Designing a nanobody against Veg protein

The target is Veg, a small bacterial protein. Its site consists mostly of strands and loops, with a short helical stretch. All structures and outcomes here are computational predictions, not measurements.

Target sequence: MPNSIVEIKKKLDERIGEHVLVKAQAGRKRITTHHGILSKTYPAVFVIHLNDEQGTLDRVSYSYTDLLTRNISIAFDEAE

Starting nanobody: EVQLVESGGGLVQAGGSLRLSCVASGITSLSYSMAWYRQPPGNERDWVATIIRGGTYYADSVKGRFTVSRDNAKNTLYLQMNSLEPEDTATYYCWDSKRRIWGQGTLVTVSS

Folding the sequences together gives this model.
Amino acid sequence: MPNSIVEIKKKLDERIGEHVLVKAQAGRKRITTHHGILSKTYPAVFVIHLNDEQGTLDRVSYSYTDLLTRNISIAFDEAE
Amino acid sequence: EVQLVESGGGLVQAGGSLRLSCVASGITSLSYSMAWYRQPPGNERDWVATIIRGGTYYADSVKGRFTVSRDNAKNTLYLQMNSLEPEDTATYYCWDSKRRIWGQGTLVTVSS
Repeated sequence: MPNSIVEIKKKLDERIGEHVLVKAQAGRKRITTHHGILSKTYPAVFVIHLNDEQGTLDRVSYSYTDLLTRNISIAFDEAE
Repeated sequence: EVQLVESGGGLVQAGGSLRLSCVASGITSLSYSMAWYRQPPGNERDWVATIIRGGTYYADSVKGRFTVSRDNAKNTLYLQMNSLEPEDTATYYCWDSKRRIWGQGTLVTVSS
């Protein structure tokens, strides 16, 4: 697991355009799961395209700190 | 032995169209997630489009103009590019996510 914002951003920079599964806290004792595409990275945040065909949200940004604190988690498709 | 080969690039005037193809060989099926990227001259590689079972996704700069599609029987990924602009000039690369391999690229030059 990456241990710093720099390490997280470096890993995400290499995976722009890839499918992701995002799990996020949605309140007390609730975790939501969303499919998306990692579309862009910035120094402090990264952007996921969610569900844009009929979607509730087209794009969502998250901070790298959200990953460090585990307020959200993301998973990429892995090689078999 | 597994290879992705892009084709269909060339010189086209602004407002024109091109269709890129990416044929995969040495495999029985394309990956669940396939994508197109491009590298403009002197710049870093940019994401263009991704296709998965549940849908297609596009970078903002190409949305509405480009369409990604796939033909699983032919192990081929396509990119239909319409309303081309000079800013679309780049080498376009096919990406297979499961295998994490790139094609060699096909050059698209859009003149004004």

Residues are numbered sequentially along each chain, not by an antibody scheme. Initially, the binder's framework residues Y37 and W47 rest on target I16, while its D60 pairs with target R59. Each variant is built on and compared with the reference, the best design so far.

Q: Should S33G/Y57N/K98H be avoided?

A: Yes, predicted binding drops sharply, and no reliable pose emerges. Binder S33 only grazed the target, but Y57 lay against target I37 and H49, and K98 formed a salt bridge with target E80. Losing the ring or the charge could matter, but the replacements cannot be judged separately.

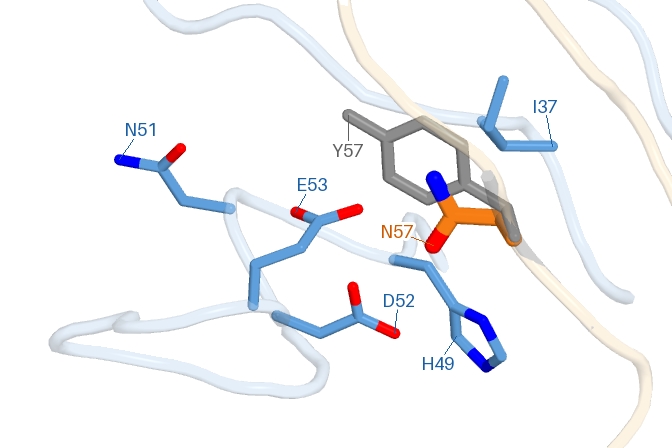
Y57N overlaid on the earlier pose near target I37, H49 and N51, with the old side chain gray, the new orange and target residues blue. Each close-up shows one of several predicted models, with close polar atoms joined by dashes; the text goes by what most predictions agree on, which may be fewer bonds.

Q: Does K98L/R100I make this nanobody a weaker binder?

A: Yes, much weaker in the prediction, with no dependable pose. Both CDR3 residues had salt bridges, K98 with target E80 and R100 with target E18. Removing both positive charges may suit this acidic surface poorly.

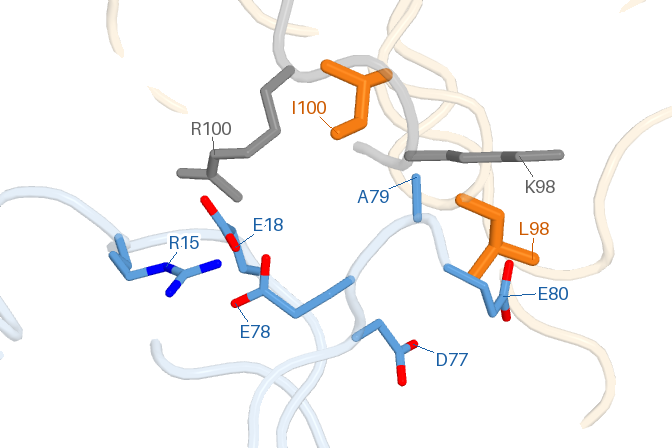
K98L/R100I with target R15, E18 and E80.

Q: Does W95R make the binder stickier?

A: Yes, it is predicted to be stickier and becomes the reference. In CDR3, tryptophan hardly reached target E18, whereas arginine forms a salt bridge with it, suggesting that positive charge suits this spot. The pose also shifts: binder Y57 gains target H19 and G36, while K98 leaves target E80.

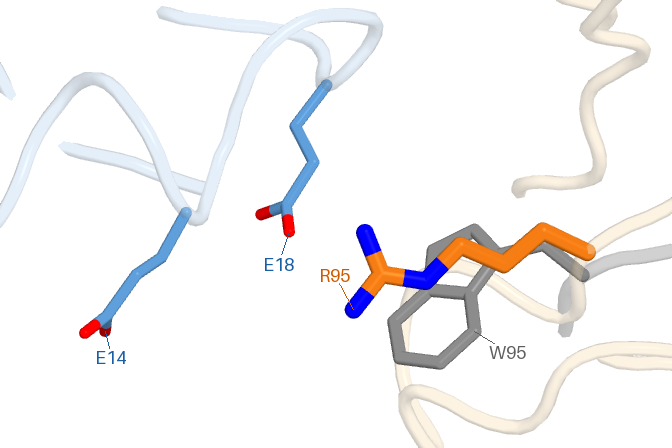
W95R with target E14 and E18.

Q: Is S97K one to avoid?

A: Yes, modelled binding falls. Like serine, this CDR3 lysine lies against target E18, and it adds a hydrogen bond to the backbone of target D77. However, it sits near the positive target R15, and binder R95 loses its salt bridge. The area may be too crowded with positive charge.

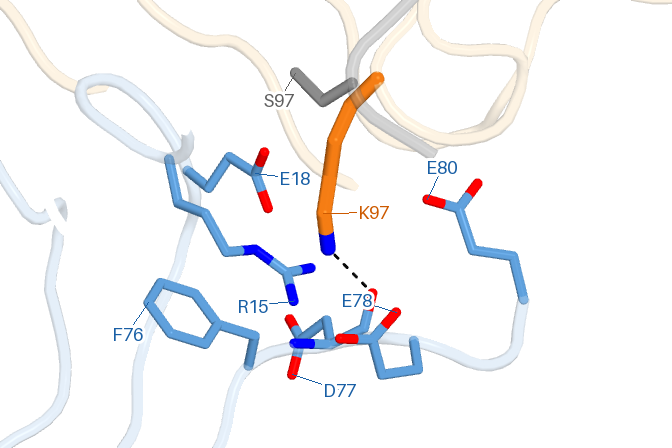
S97K with target R15, E18 and D77.

Q: Might T50S/Y57V weaken binding?

A: Yes, greatly, according to the prediction, which finds no trustworthy pose. In CDR2, T50 hydrogen-bonded to the backbone of target G17 and leaned on target I37, while Y57 covered a broad patch around I37. Both replacements are smaller and may leave gaps.

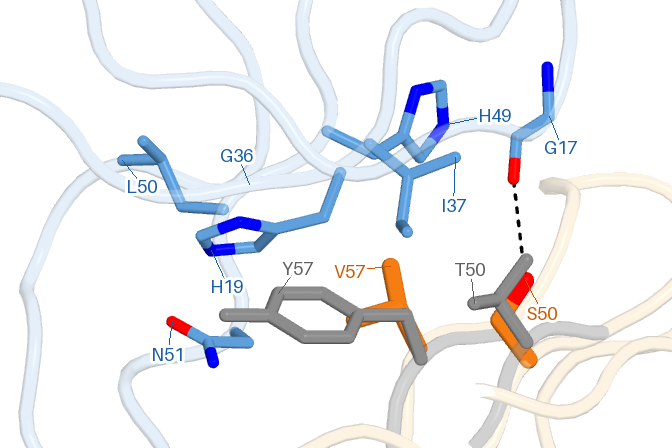
T50S/Y57V with target G17, H19 and I37.

Q: Is the binder stickier with Y58F?

A: No, it is predicted to be about equally sticky, so the reference stays. This CDR2 tyrosine hydrogen-bonded to target H49 through its own backbone, and phenylalanine only brushes H49. The hydroxyl seems dispensable.

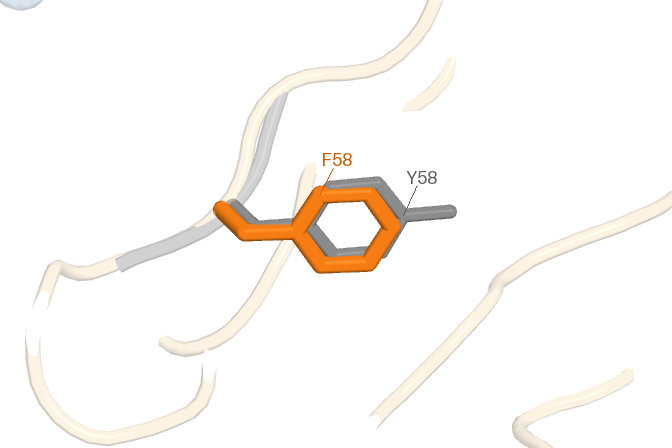
Y58F, with no target residue near enough to draw.

Q: Should T50L be avoided?

A: Yes, predicted binding collapses, and the pose is uncertain. Leucine is larger than threonine and has no hydroxyl to offer the backbone of target G17. The position beside target I37 probably needs both a close fit and a polar group.

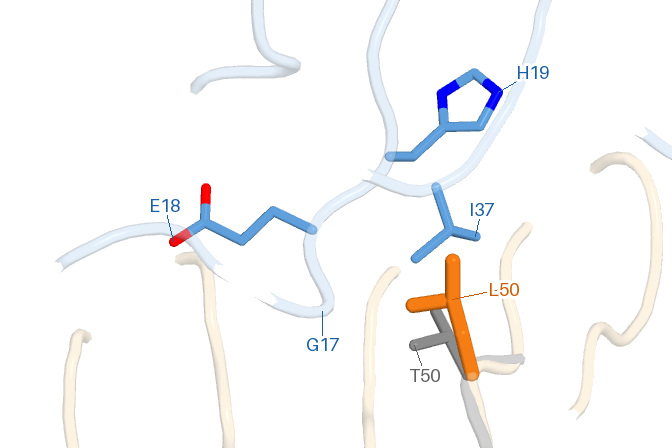
T50L overlaid on the earlier pose near target G17 and I37.

Q: Would Y58W make a weaker binder?

A: Not weaker, just equivalent in the prediction, and it is not kept. Tryptophan preserves the bond from the binder's backbone to target H49, so which ring sits here appears to matter little.

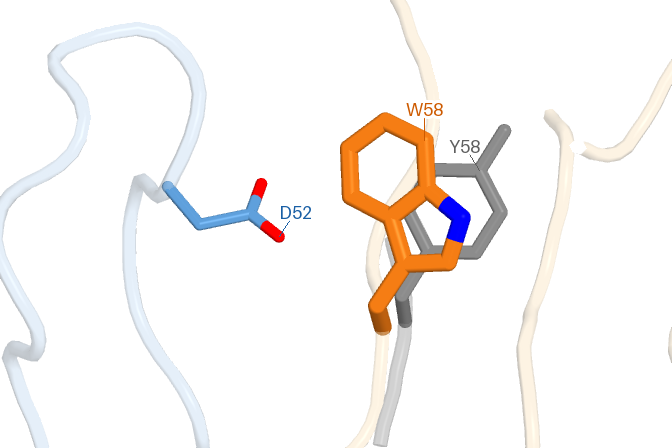
Y58W with target D52.

Q: Does R95K make the binder stickier?

A: No, computed stickiness is about the same, and arginine stays. Lysine loses the salt bridge and only skims target E14 and E18. A positive charge near these glutamates may be enough without a direct pairing.

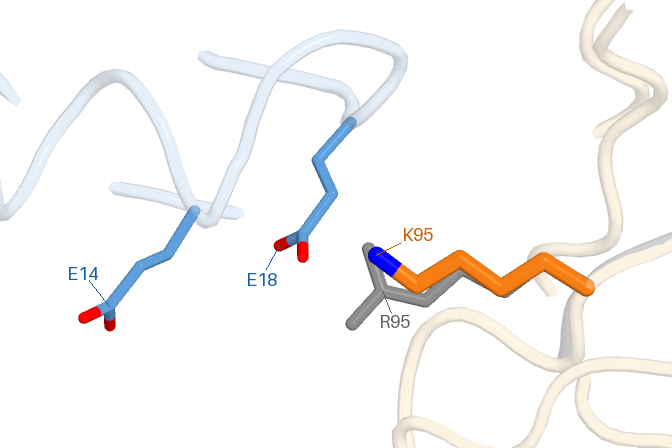
R95K with target E14 and E18.

Q: Is I52E/Y57F/Y58F best avoided?

A: Yes, predicted binding declines. In CDR2, I52 rested on target H19, whereas glutamate gives up that contact and brings a negative charge near target D77. Binder F57 keeps target I37 and N51 but covers less than tyrosine did. Y58F was neutral alone, so suspicion falls on the other two.

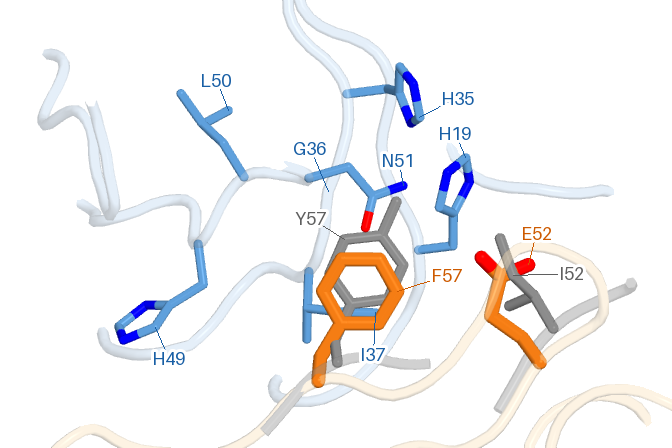
I52E and Y57F with target H19, I37 and N51.

Q: Does T50L/Y57F weaken the binder?

A: Yes, it is expected to be far weaker, and no reliable pose is found. Binder T50 again loses the hydroxyl suited to target G17. T50L alone had a similar effect, so this says little about F57, except that it offers no rescue.

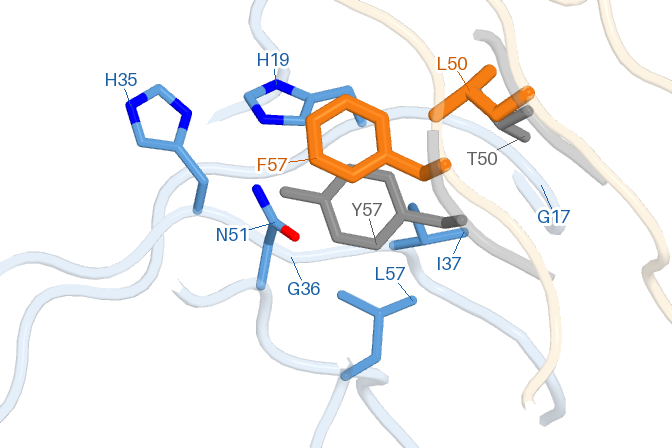
T50L/Y57F with target G17, H19 and I37.

Q: Does I52Y/K98L make the binder stickier?

A: Yes, the prediction is stickier, and this becomes the reference. Y52 keeps isoleucine's contact with target H19, and also lies against target D77 and hydrogen-bonds to it. L98 touches target D77 and E78, where lysine touched only E78. Binder Y32 also gains a hydrogen bond to D77, and R100 a salt bridge with E78. A firmer hold on this acidic loop probably helps, with the credit going to the pair.

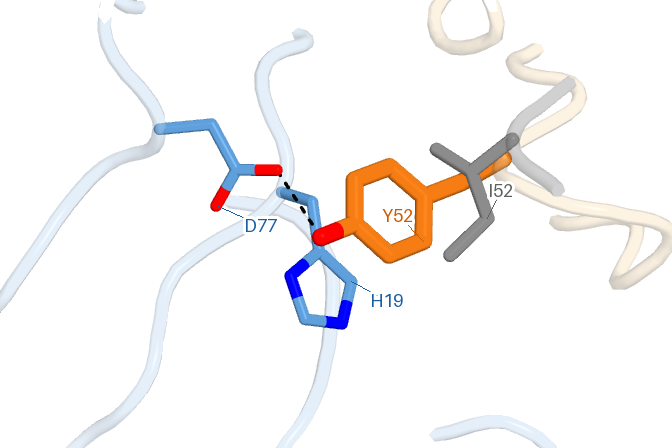
I52Y with target H19 and D77.

Q: Should Y32K/T50Q/L98Y be avoided?

A: Yes, modelled binding drops steeply, leaving no credible pose. The replacements alter CDR1's hydrogen bond to target D77, T50's fit at target G17, and L98's contact with target D77 and E78. Earlier results make position 50 a suspect, but it is not isolated here.

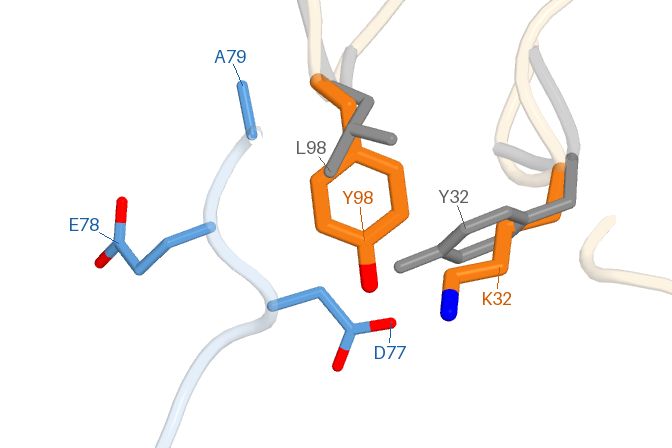
Y32K and L98Y overlaid on the earlier pose near target D77, E78 and A79.

Q: Might A35S/G55I/Y57T make a weaker binder?

A: Not weaker but stronger, by prediction, and all three enter the reference. In CDR1, alanine only grazed target G17, while serine hydrogen-bonds to its backbone. In CDR2, I55 lightly touches target N51, where glycine had no steady contact. T57 keeps target I37 and trades L50 and N51 for H49. Binder R100 also gains a salt bridge with target E18. The new polar contacts plausibly help, though no single replacement can claim the gain.

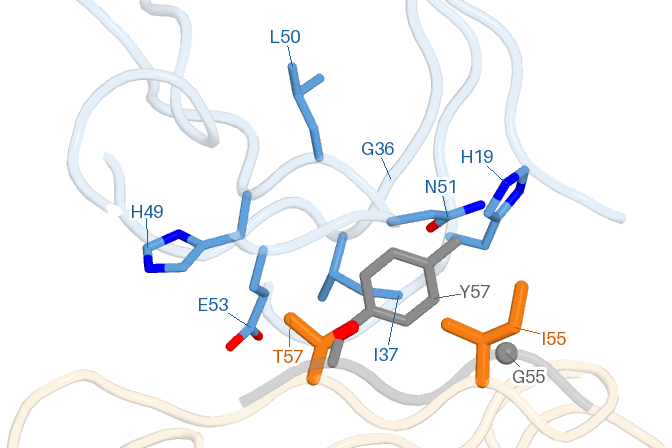
G55I and Y57T with target I37, H49 and N51.

Q: Is the binder stickier with Y32N/R95Y?

A: No, it is predicted to be less sticky. N32 loses tyrosine's hold on target D77, and the uncharged Y95 hardly meets target E18, where arginine had a salt bridge. Binder S35 also loses its bond to target G17. Either replacement could be responsible.

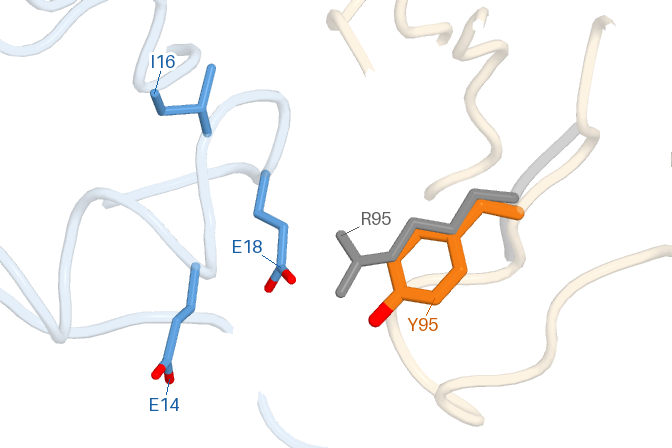
R95Y with target E14, I16 and E18.

Q: Should Y52I/I55T/R95W be avoided?

A: Yes, computed binding falls a long way, and the pose is unresolved. Binder Y52 had hydrogen bonds to target H19 and D77, and R95 paired with target E18. Neither hydrophobic replacement can supply those interactions. I55 had little contact to lose.

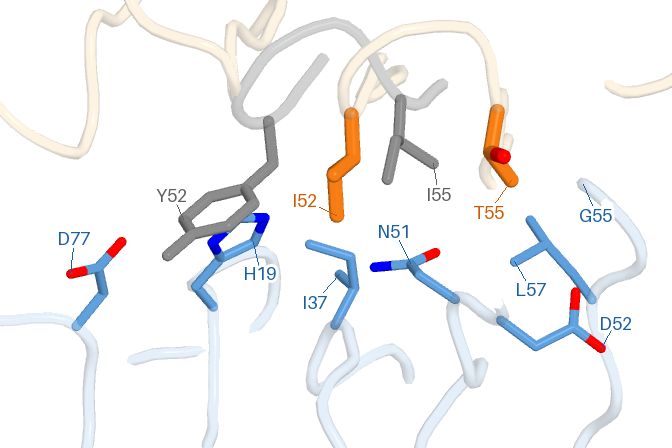
Y52I and I55T with target H19, N51 and D77.

Q: Does Y52S make a weaker binder?

A: Yes, far weaker in the model. Serine still touches target H19, but loses the hydrogen bond to it and all contact with target D77. The bond from binder S35 to target G17 goes too. A hydroxyl alone seems insufficient without the ring's reach and packing surface.

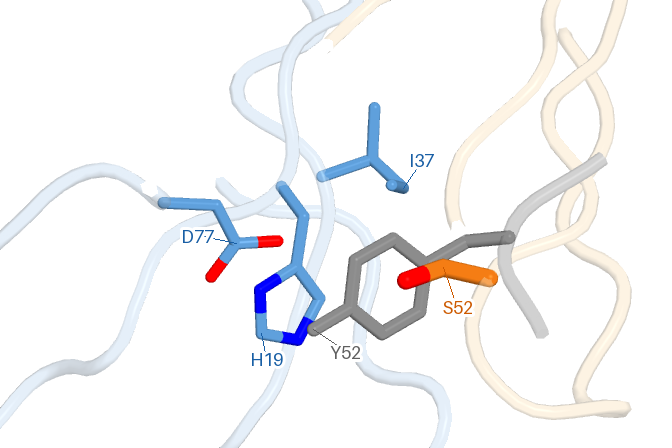
Y52S with target H19, I37 and D77.

Q: Does R95W make the binder stickier?

A: No, it is predicted to be less sticky. Tryptophan makes only glancing contact with target E18 in place of the salt bridge. Binder S35 and D60 lose hydrogen bonds to target G17 and H49, while T57 gains one to target N51. The result supports a preference for positive charge at 95.

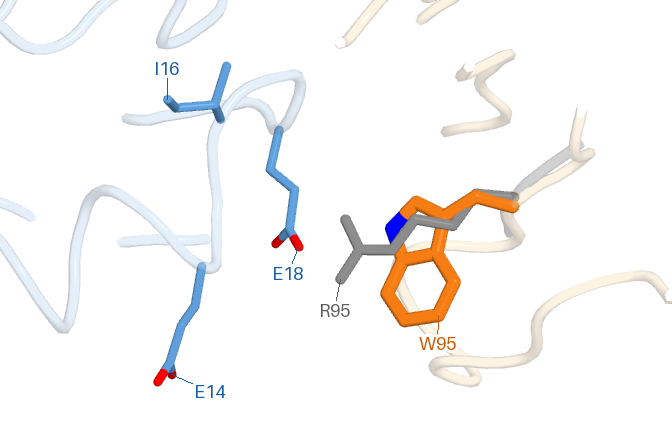
R95W with target E14, I16 and E18.

The best design is therefore the last reference, A35S/I52Y/G55I/Y57T/W95R/K98L. It is predicted to bind far better than the start, with a confidently modelled interface.

Final nanobody: EVQLVESGGGLVQAGGSLRLSCVASGITSLSYSMSWYRQPPGNERDWVATIYRGITTYADSVKGRFTVSRDNAKNTLYLQMNSLEPEDTATYYCRDSLRRIWGQGTLVTVSS

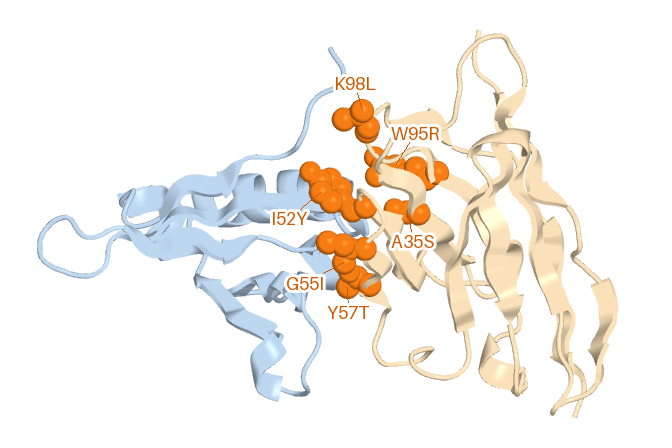
The final complex, with the target pale blue, the binder pale orange and side chains that differ from the start as orange spheres.

Against Veg, the predictions favor small polar side chains facing the backbone of target G17: threonine at binder 50 and, less certainly, serine at 35. They favor tyrosine at 52 to span target H19 and D77, and arginine or lysine at 95 near target E14 and E18. Binder Y32, L98 and R100 hold the acidic loop around target D77 and E78, though none is tested alone. Framework Y37 and W47 cover the surface around target I16 and I37, and D60 pairs with target R59. Position 57 can be threonine in the final setting, and 58 accepts each aromatic tried.

The predictions disfavor replacing T50, shrinking Y52, putting an uncharged ring at 95, or adding lysine at 97 near target R15. On the weaker evidence of combined replacements, they also discourage an acid at 52 and removing the positive charges at 98 and 100 together.